The target was a cupin from Streptomyces, with this sequence: MNIINPSEDRTIKTASAVMYGLAAPSQGSEQVATWKVSVIDGGESPVHVIDKDQIWMPIAGSFEFTVDGETEQISAGQALVVPAGSVRQFRSTGQPLEALVAMQAGALVSIPGTEGANPIPWAV

The starting binder was a nanobody, numbered sequentially along its chain: QLQLVESGGGLVQAGGSLRLSCTASGSAFFIGWFRQGPGKEREFVAYIVVKSDYTYYADSVKGRFTISRDNAKNTLYLQMNSLKSEDTAVYYCAAFPAGKDDDLVWGKGTRVTVSS

In silico complex, binder last:
Amino acid sequence: MNIINPSEDRTIKTASAVMYGLAAPSQGSEQVATWKVSVIDGGESPVHVIDKDQIWMPIAGSFEFTVDGETEQISAGQALVVPAGSVRQFRSTGQPLEALVAMQAGALVSIPGTEGANPIPWAV
Amino acid sequence: QLQLVESGGGLVQAGGSLRLSCTASGSAFFIGWFRQGPGKEREFVAYIVVKSDYTYYADSVKGRFTISRDNAKNTLYLQMNSLKSEDTAVYYCAAFPAGKDDDLVWGKGTRVTVSS
């Protein structure tokens, strides 16, 4: 039994968000990675692709998620499946977003129009 | 500032072995190997999480490649066994610096050619 707390070593700041790594292969969860994300008001992700399914569960605030050209609003108490291989982008809508995310371990991220796919540092 | 220097690339026959090295000039949270074959996109090979020593491998190299570190020398190794022609690539060391930045720092690469 492993209780995982956020730690400075596994907290990654991006341009618009802070990613708090939780369960992950380096923490004894070989098949599933989880993290918490905090997004500033009006913050948005880059457009990107991930090769594993993700589940987003907002716990505070709301956001828009665009998946393969279709946009939906998601708020606290809901869950969103973002399928593997989809082109996605999210944005916070008018207030800070906090969400929990779950994903299969070993996922790689890529940016359309750029070379390569990379590990996701808060999910390792 | 974190800098990475690879070495150990060369020409090797299929079925042979080669060991790559990457010396880091700073602290990293995560450090690993990537490669780019002729006409292909750069792809992940293996990584190690520095604090936990957790290792992870791409399926294409699992069982043939071994990643390891020498903490005293701040050096990352990739032992490549049972090499195949599809392993021909420029191999890059890359790392996330200890400092919570989401940007990878890349080395200049070392070329590995596997002849049949």

All structures and effects on binding described here were computed, and none was measured in an experiment.

When the binder underwent the substitution Val49 to Lys, in CDR2, its complex with the target was predicted to form far less readily. Valine had rested against target Ser26 and Val124, whereas the lysine variant had no reliable binding orientation. A long, charged side chain probably fitted poorly where a compact, nonpolar one had met the target's valine. The starting design remained the parent sequence, the best so far and the basis for the next variant.

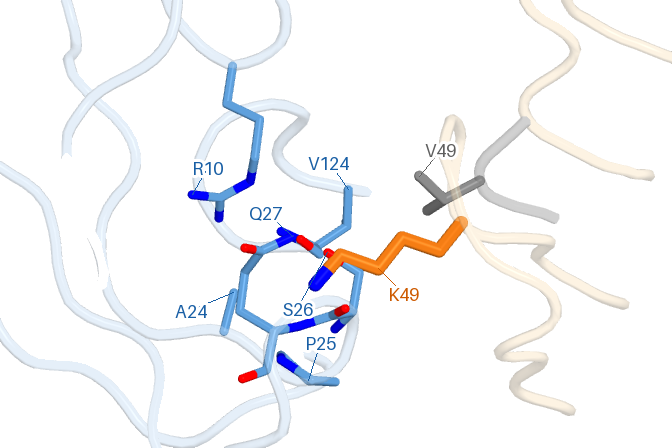
Val49 to Lys is overlaid on the parent pose, with the old side chain gray, the new one orange and target residues, including Ser26 and Val124, blue. In every panel, a dashed line is a polar contact in that particular model; the description keeps to bonds found in a majority of the models.

Scoring Leu104 to Thr, in the binder's CDR3, suggested much poorer binding. Leucine had lain against target loop residue Asn118, and with threonine the complex could not be modelled confidently. The shorter, more polar side chain may have failed to cover that surface. Leu104 was kept.

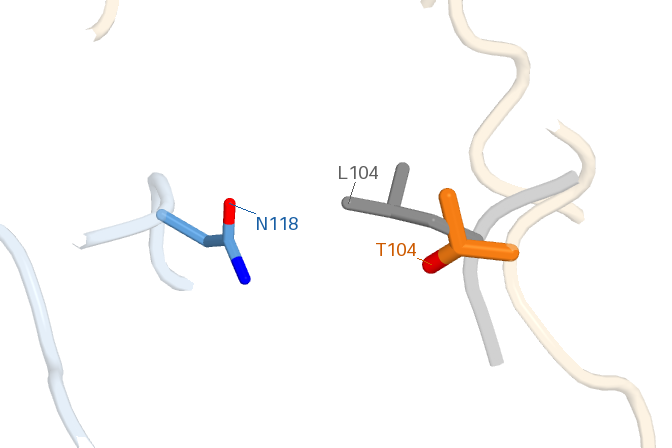
Leu104 to Thr is overlaid on the parent pose beside target Asn118.

All told, the Tyr54 to Gln variant was predicted to bind far more weakly. This CDR2 tyrosine had covered Pro25 and Ser26 in a target helix, and its replacement left the binder's placement uncertain. Aromatic rings pack well against proline, offering a broad face that glutamine presumably could not reproduce.

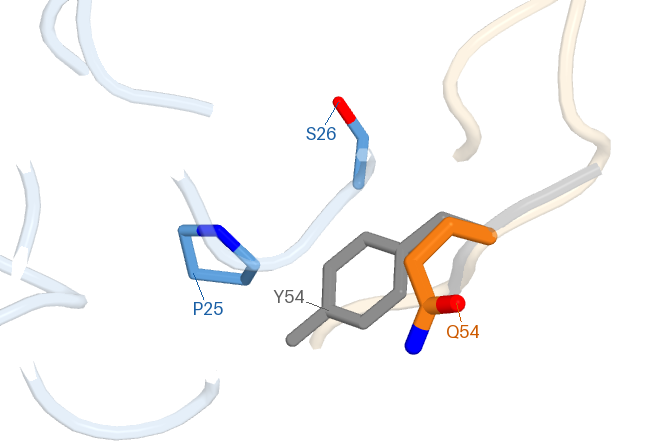
Tyr54 to Gln is overlaid on the parent pose beside target Pro25 and Ser26.

Lys100 to Gly, when placed in CDR3 of the parent sequence, shifted predicted binding favorably. The lysine backbone had hydrogen-bonded to the backbone of target strand residue Lys13. Glycine only grazed target Thr11, Ile12 and Lys13, and binder Phe44 lost contact with target Leu108. These contacts did not explain the gain, although removing bulk near Lys13 may have helped. Gly100 was carried forward.

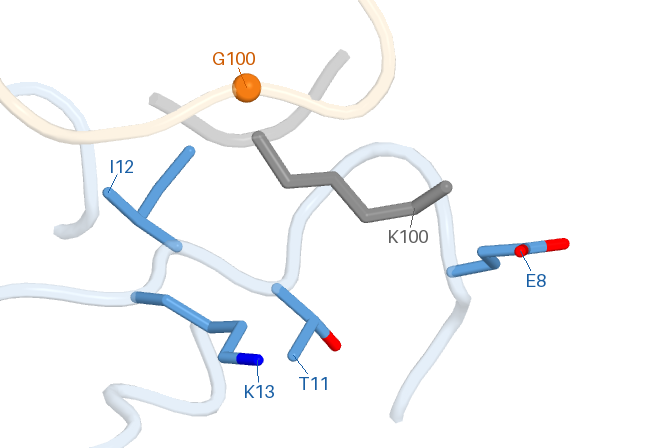
Lys100 to Gly is shown with target Glu8, Thr11, Ile12 and Lys13.

When Gly100 to Leu was put into the new parent sequence, predicted affinity fell sharply. Glycine's light contact with the target strand gave way to a model with no dependable pose. A bulky side chain may have hindered the loop's approach to the strand. Gly100 stayed.

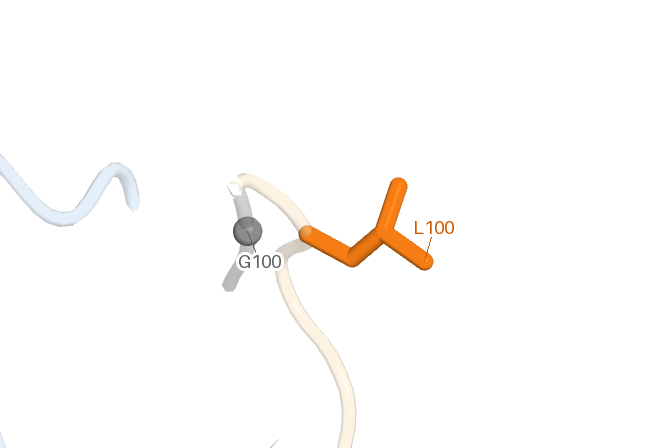
Gly100 to Leu is shown, with no target residue near enough to draw.

The Phe96 to Met variant underperformed the parent sequence in predicted binding. This CDR3 phenylalanine had rested on target Pro121, and methionine touched both Pro121 and Ile12. Binder Phe29 moved from target Ile12 to Arg10 and Val124, binder Phe30 reached Pro121, and binder Leu104 parted from target Asn118. A flexible chain may have suited the proline less well than a ring, though the shifts elsewhere could also have mattered. Phe96 was kept.

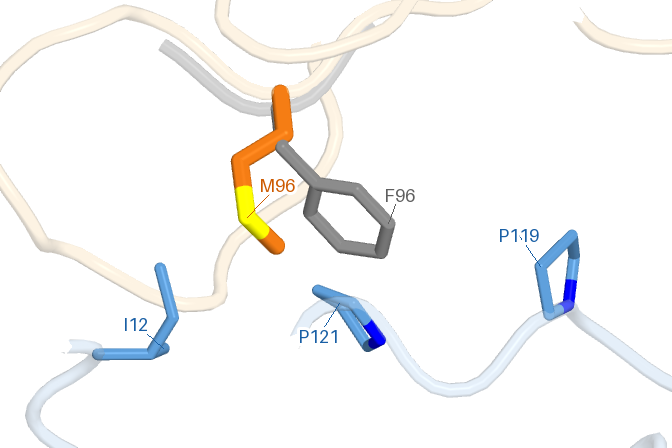
Phe96 to Met is shown with target Ile12, Pro119 and Pro121.

When the binder underwent Tyr56 to Ser, the complex was expected to form far less readily. The tyrosine, just beyond CDR2, had lain over target loop residue Gly106, but the serine variant could not be positioned with confidence. Glycine leaves its backbone accessible to a flat ring, and serine was probably too short to reach it.

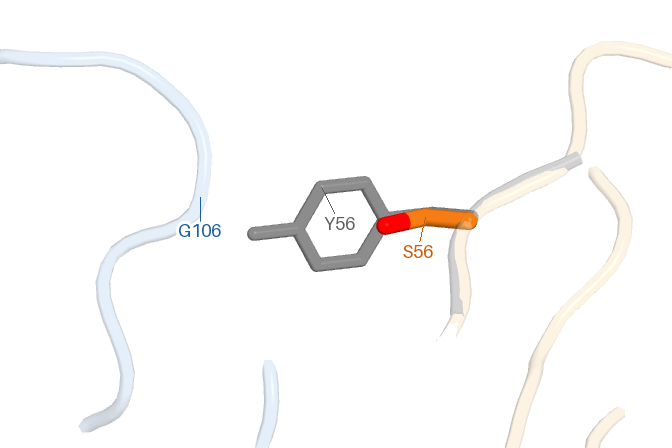
Tyr56 to Ser is overlaid on the parent pose beside target Gly106.

Scoring Asp103 to Glu, in CDR3, suggested better binding to the target. The substitution kept the negative charge and lengthened the side chain by one methylene group. Neither residue touched the target consistently, so the contacts offered no explanation. Glu103 joined the parent sequence.

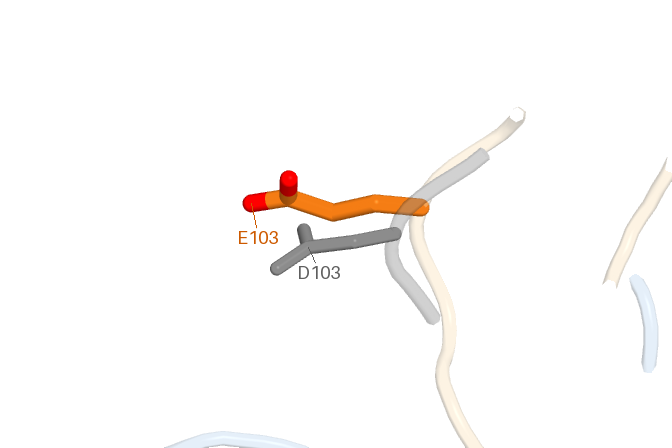
Asp103 to Glu is shown, with no target residue near enough to draw.

All told, the Leu104 to Asn variant was predicted to bind far more weakly. Leucine had again lain against target Asn118, while the asparagine variant had no trustworthy orientation. Asparagine resembles leucine in shape but is polar. Taken with the threonine result, this suggested that the position needed nonpolar bulk, even beside a polar target residue.

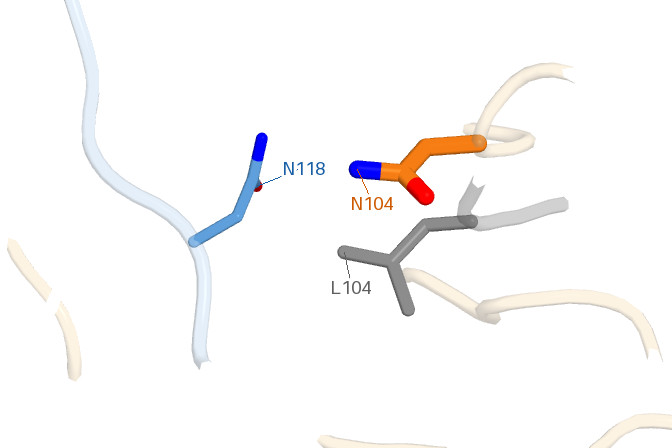
Leu104 to Asn is shown with target Asn118.

Gly100 to Leu, when placed in the parent sequence that now carried Glu103, again shifted predicted binding very unfavorably. In this parent, the glycine backbone hydrogen-bonded to that of target Lys13. Leucine leaned against Lys13 without that bond, and binder Phe30 lost contact with target Val124. Side-chain packing appeared to be a poor substitute for a close backbone approach.

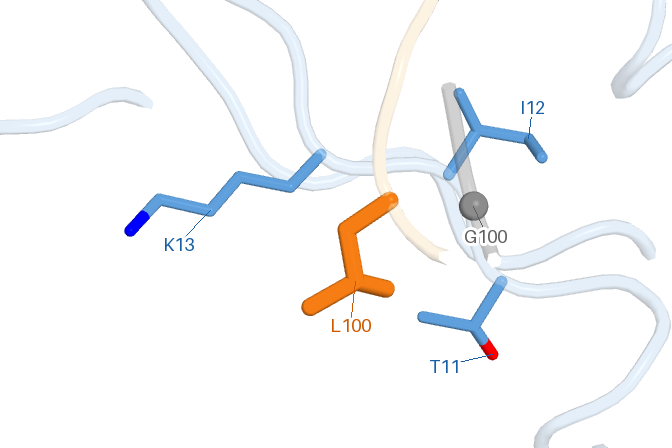
Gly100 to Leu is shown with target Thr11, Ile12 and Lys13.

When Gly100 to Met was put into the binder, computed affinity fell steeply. Methionine only brushed target Ile12, and both the backbone bond to Lys13 and the contact between binder Phe30 and target Val124 disappeared. Lysine, leucine and methionine had all ranked below glycine, whose small size or backbone freedom probably suited this part of the loop.

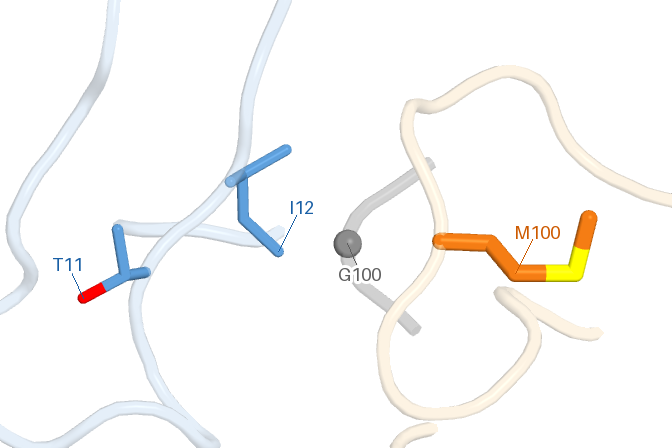
Gly100 to Met is shown with target Thr11 and Ile12.

The Ser52 to Tyr variant outperformed the parent sequence in predicted binding. The CDR2 serine had touched only target Ser26. Tyrosine kept that contact, extended to Arg10 and Gln27, and hydrogen-bonded to Asp9, while binder Phe29 exchanged target Ile12 for Val124. A large ring with a polar tip seemed well suited to spanning the target's helix and neighboring loop. Tyr52 was carried forward.

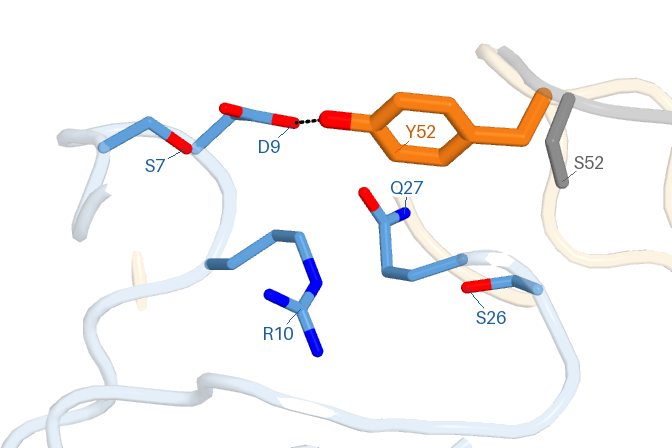
Ser52 to Tyr is shown with target Asp9, Arg10, Ser26 and Gln27.

When the binder underwent Lys51 to Ser, also in CDR2, the complex was predicted to form less readily. A salt bridge with target Asp9 became a hydrogen bond, and binder Glu41 lost its contacts with target Glu115 and the Gly116 backbone. A neutral hydroxyl was probably a weaker partner for the carboxylate than a positive charge. Lys51 stayed.

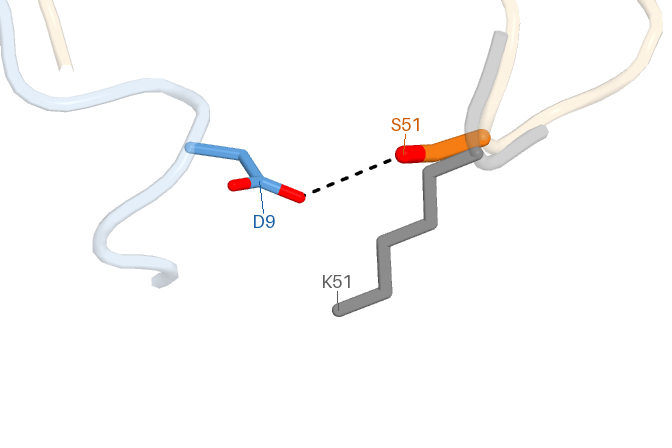
Lys51 to Ser is shown with target Asp9.

Scoring Phe30 to Leu, in CDR1, suggested better binding. Phenylalanine had rested on target Pro119, whereas leucine met Val124, and binder Phe44 regained its contact with target Leu108. The smaller hydrophobic side chain may have let the surrounding surfaces settle together more closely. Leu30 entered the parent sequence.

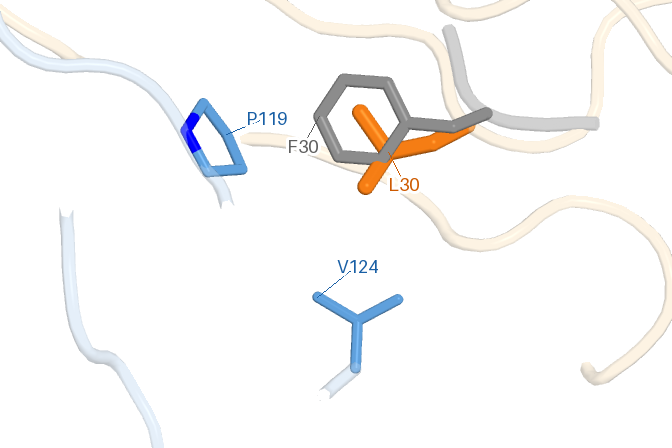
Phe30 to Leu is shown with target Pro119 and Val124.

All told, the Tyr54 to Ala variant was predicted to bind more weakly. Alanine still touched target Ser26 but no longer reached Pro25, and binder Phe96 lost contact with target Pro119. As with glutamine, the likely cost was the removal of an aromatic face from Pro25. Tyr54 was kept.

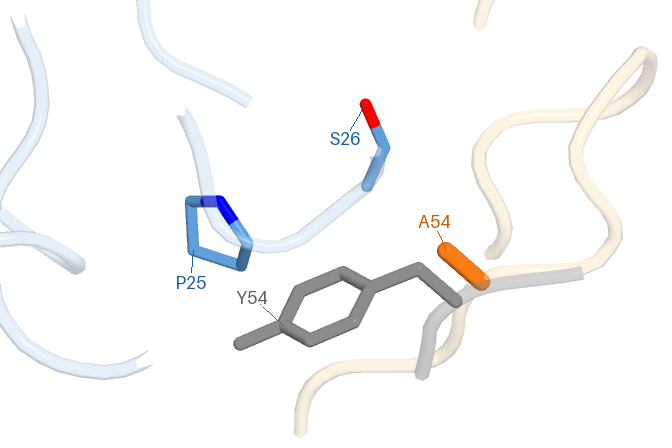
Tyr54 to Ala is shown with target Pro25 and Ser26.

Tyr52 to Leu, when placed in the parent sequence, shifted modelled binding very unfavorably. Here tyrosine had hydrogen-bonded to target Asp9 and Arg10 and lain against Arg10, Ser26 and Gln27. Leucine retained only Ser26. Elsewhere, binder Phe29 and Glu41 each lost a contact, and binder Arg42 and Lys51 each made a new one. Hydrophobic bulk alone seemed insufficient without tyrosine's reach and hydrogen bonding.

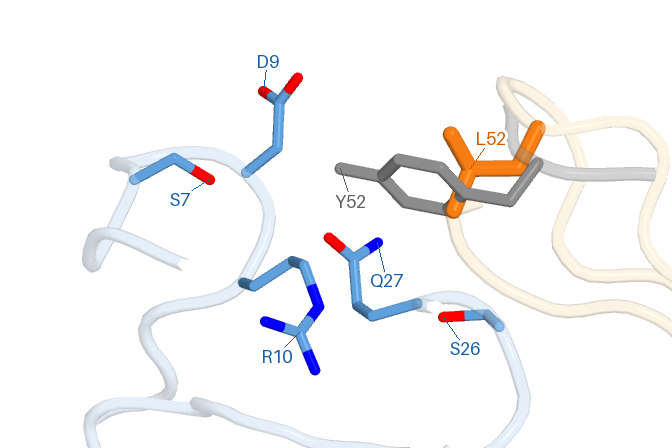
Tyr52 to Leu is shown with target Asp9, Arg10, Ser26 and Gln27.

When Asp101 to Val was put into CDR3, predicted affinity roughly held. Aspartate had skimmed target Ile12 and Lys13, and valine skimmed only Ile12, while binder Asp102 gained contacts with target Ile12 and Trp122. The position was probably too peripheral for this change in chemistry to matter. The parent sequence kept Asp101.

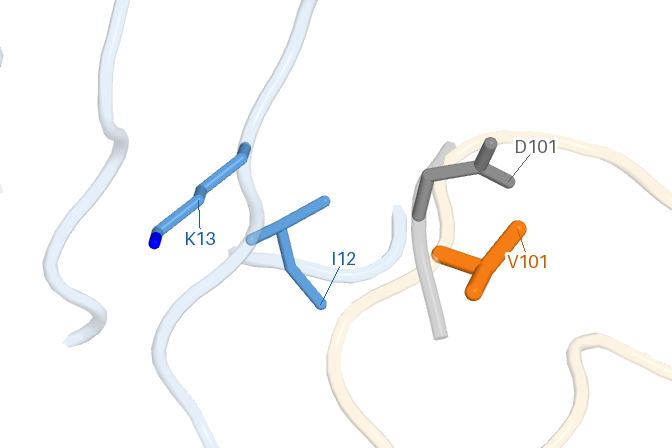
Asp101 to Val is shown with target Ile12 and Lys13.

The Tyr47 to Asn variant greatly underperformed the parent sequence in predicted binding. The tyrosine, just before CDR2, had covered target Pro119 and Val124, and with asparagine no convincing arrangement of the complex emerged. A short, polar amide presumably could not span these nonpolar residues. Tyr47 stayed.

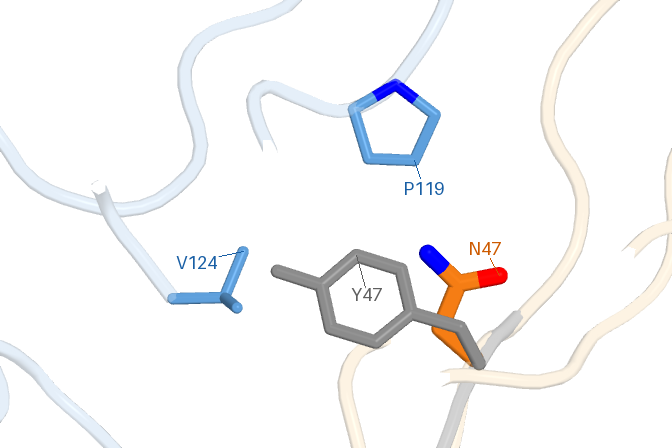
Tyr47 to Asn is overlaid on the parent pose beside target Pro119 and Val124.

The best design overall combined Phe30 to Leu, Ser52 to Tyr, Lys100 to Gly and Asp103 to Glu. It was predicted to bind far better than the starting binder, with a confidently modelled interface, and had this sequence: QLQLVESGGGLVQAGGSLRLSCTASGSAFLIGWFRQGPGKEREFVAYIVVKYDYTYYADSVKGRFTISRDNAKNTLYLQMNSLKSEDTAVYYCAAFPAGGDDELVWGKGTRVTVSS

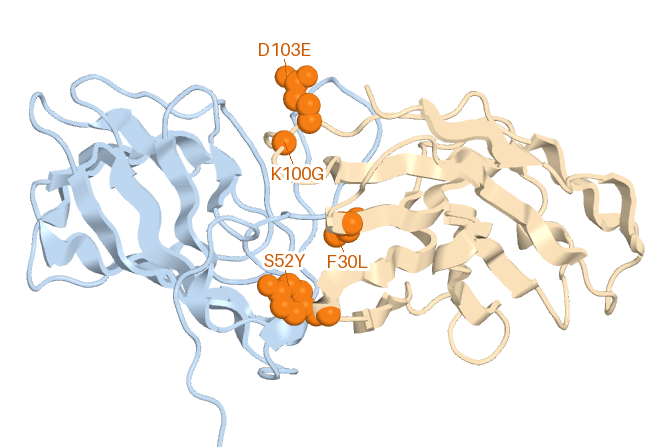
The final complex is shown with the target pale blue, the binder pale orange and the side chains that differ from the start as orange spheres.

The predictions favored a binder that covered the target's proline-containing loop and short helix with aromatic and nonpolar side chains. Binder Tyr47 and Phe96 lay over target Pro119, Pro121 and Val124, Tyr54 over target Pro25, and Tyr56 over target Gly106. Aliphatic residues were preferred at binder Leu30 and Val49, both beside target Val124, and at Leu104, beside target Asn118. Near target Asp9 and Arg10, the models favored a positive charge at binder position 51 and a hydrogen-bonding ring at 52. In CDR3 they preferred glycine at 100 and, for no evident structural reason, glutamate at 103, while 101 tolerated valine. They disfavored removing the rings at 47, 52, 54, 56 or 96, placing lysine at 49 or small polar residues at 104, losing the charge at 51, and adding bulk at 100.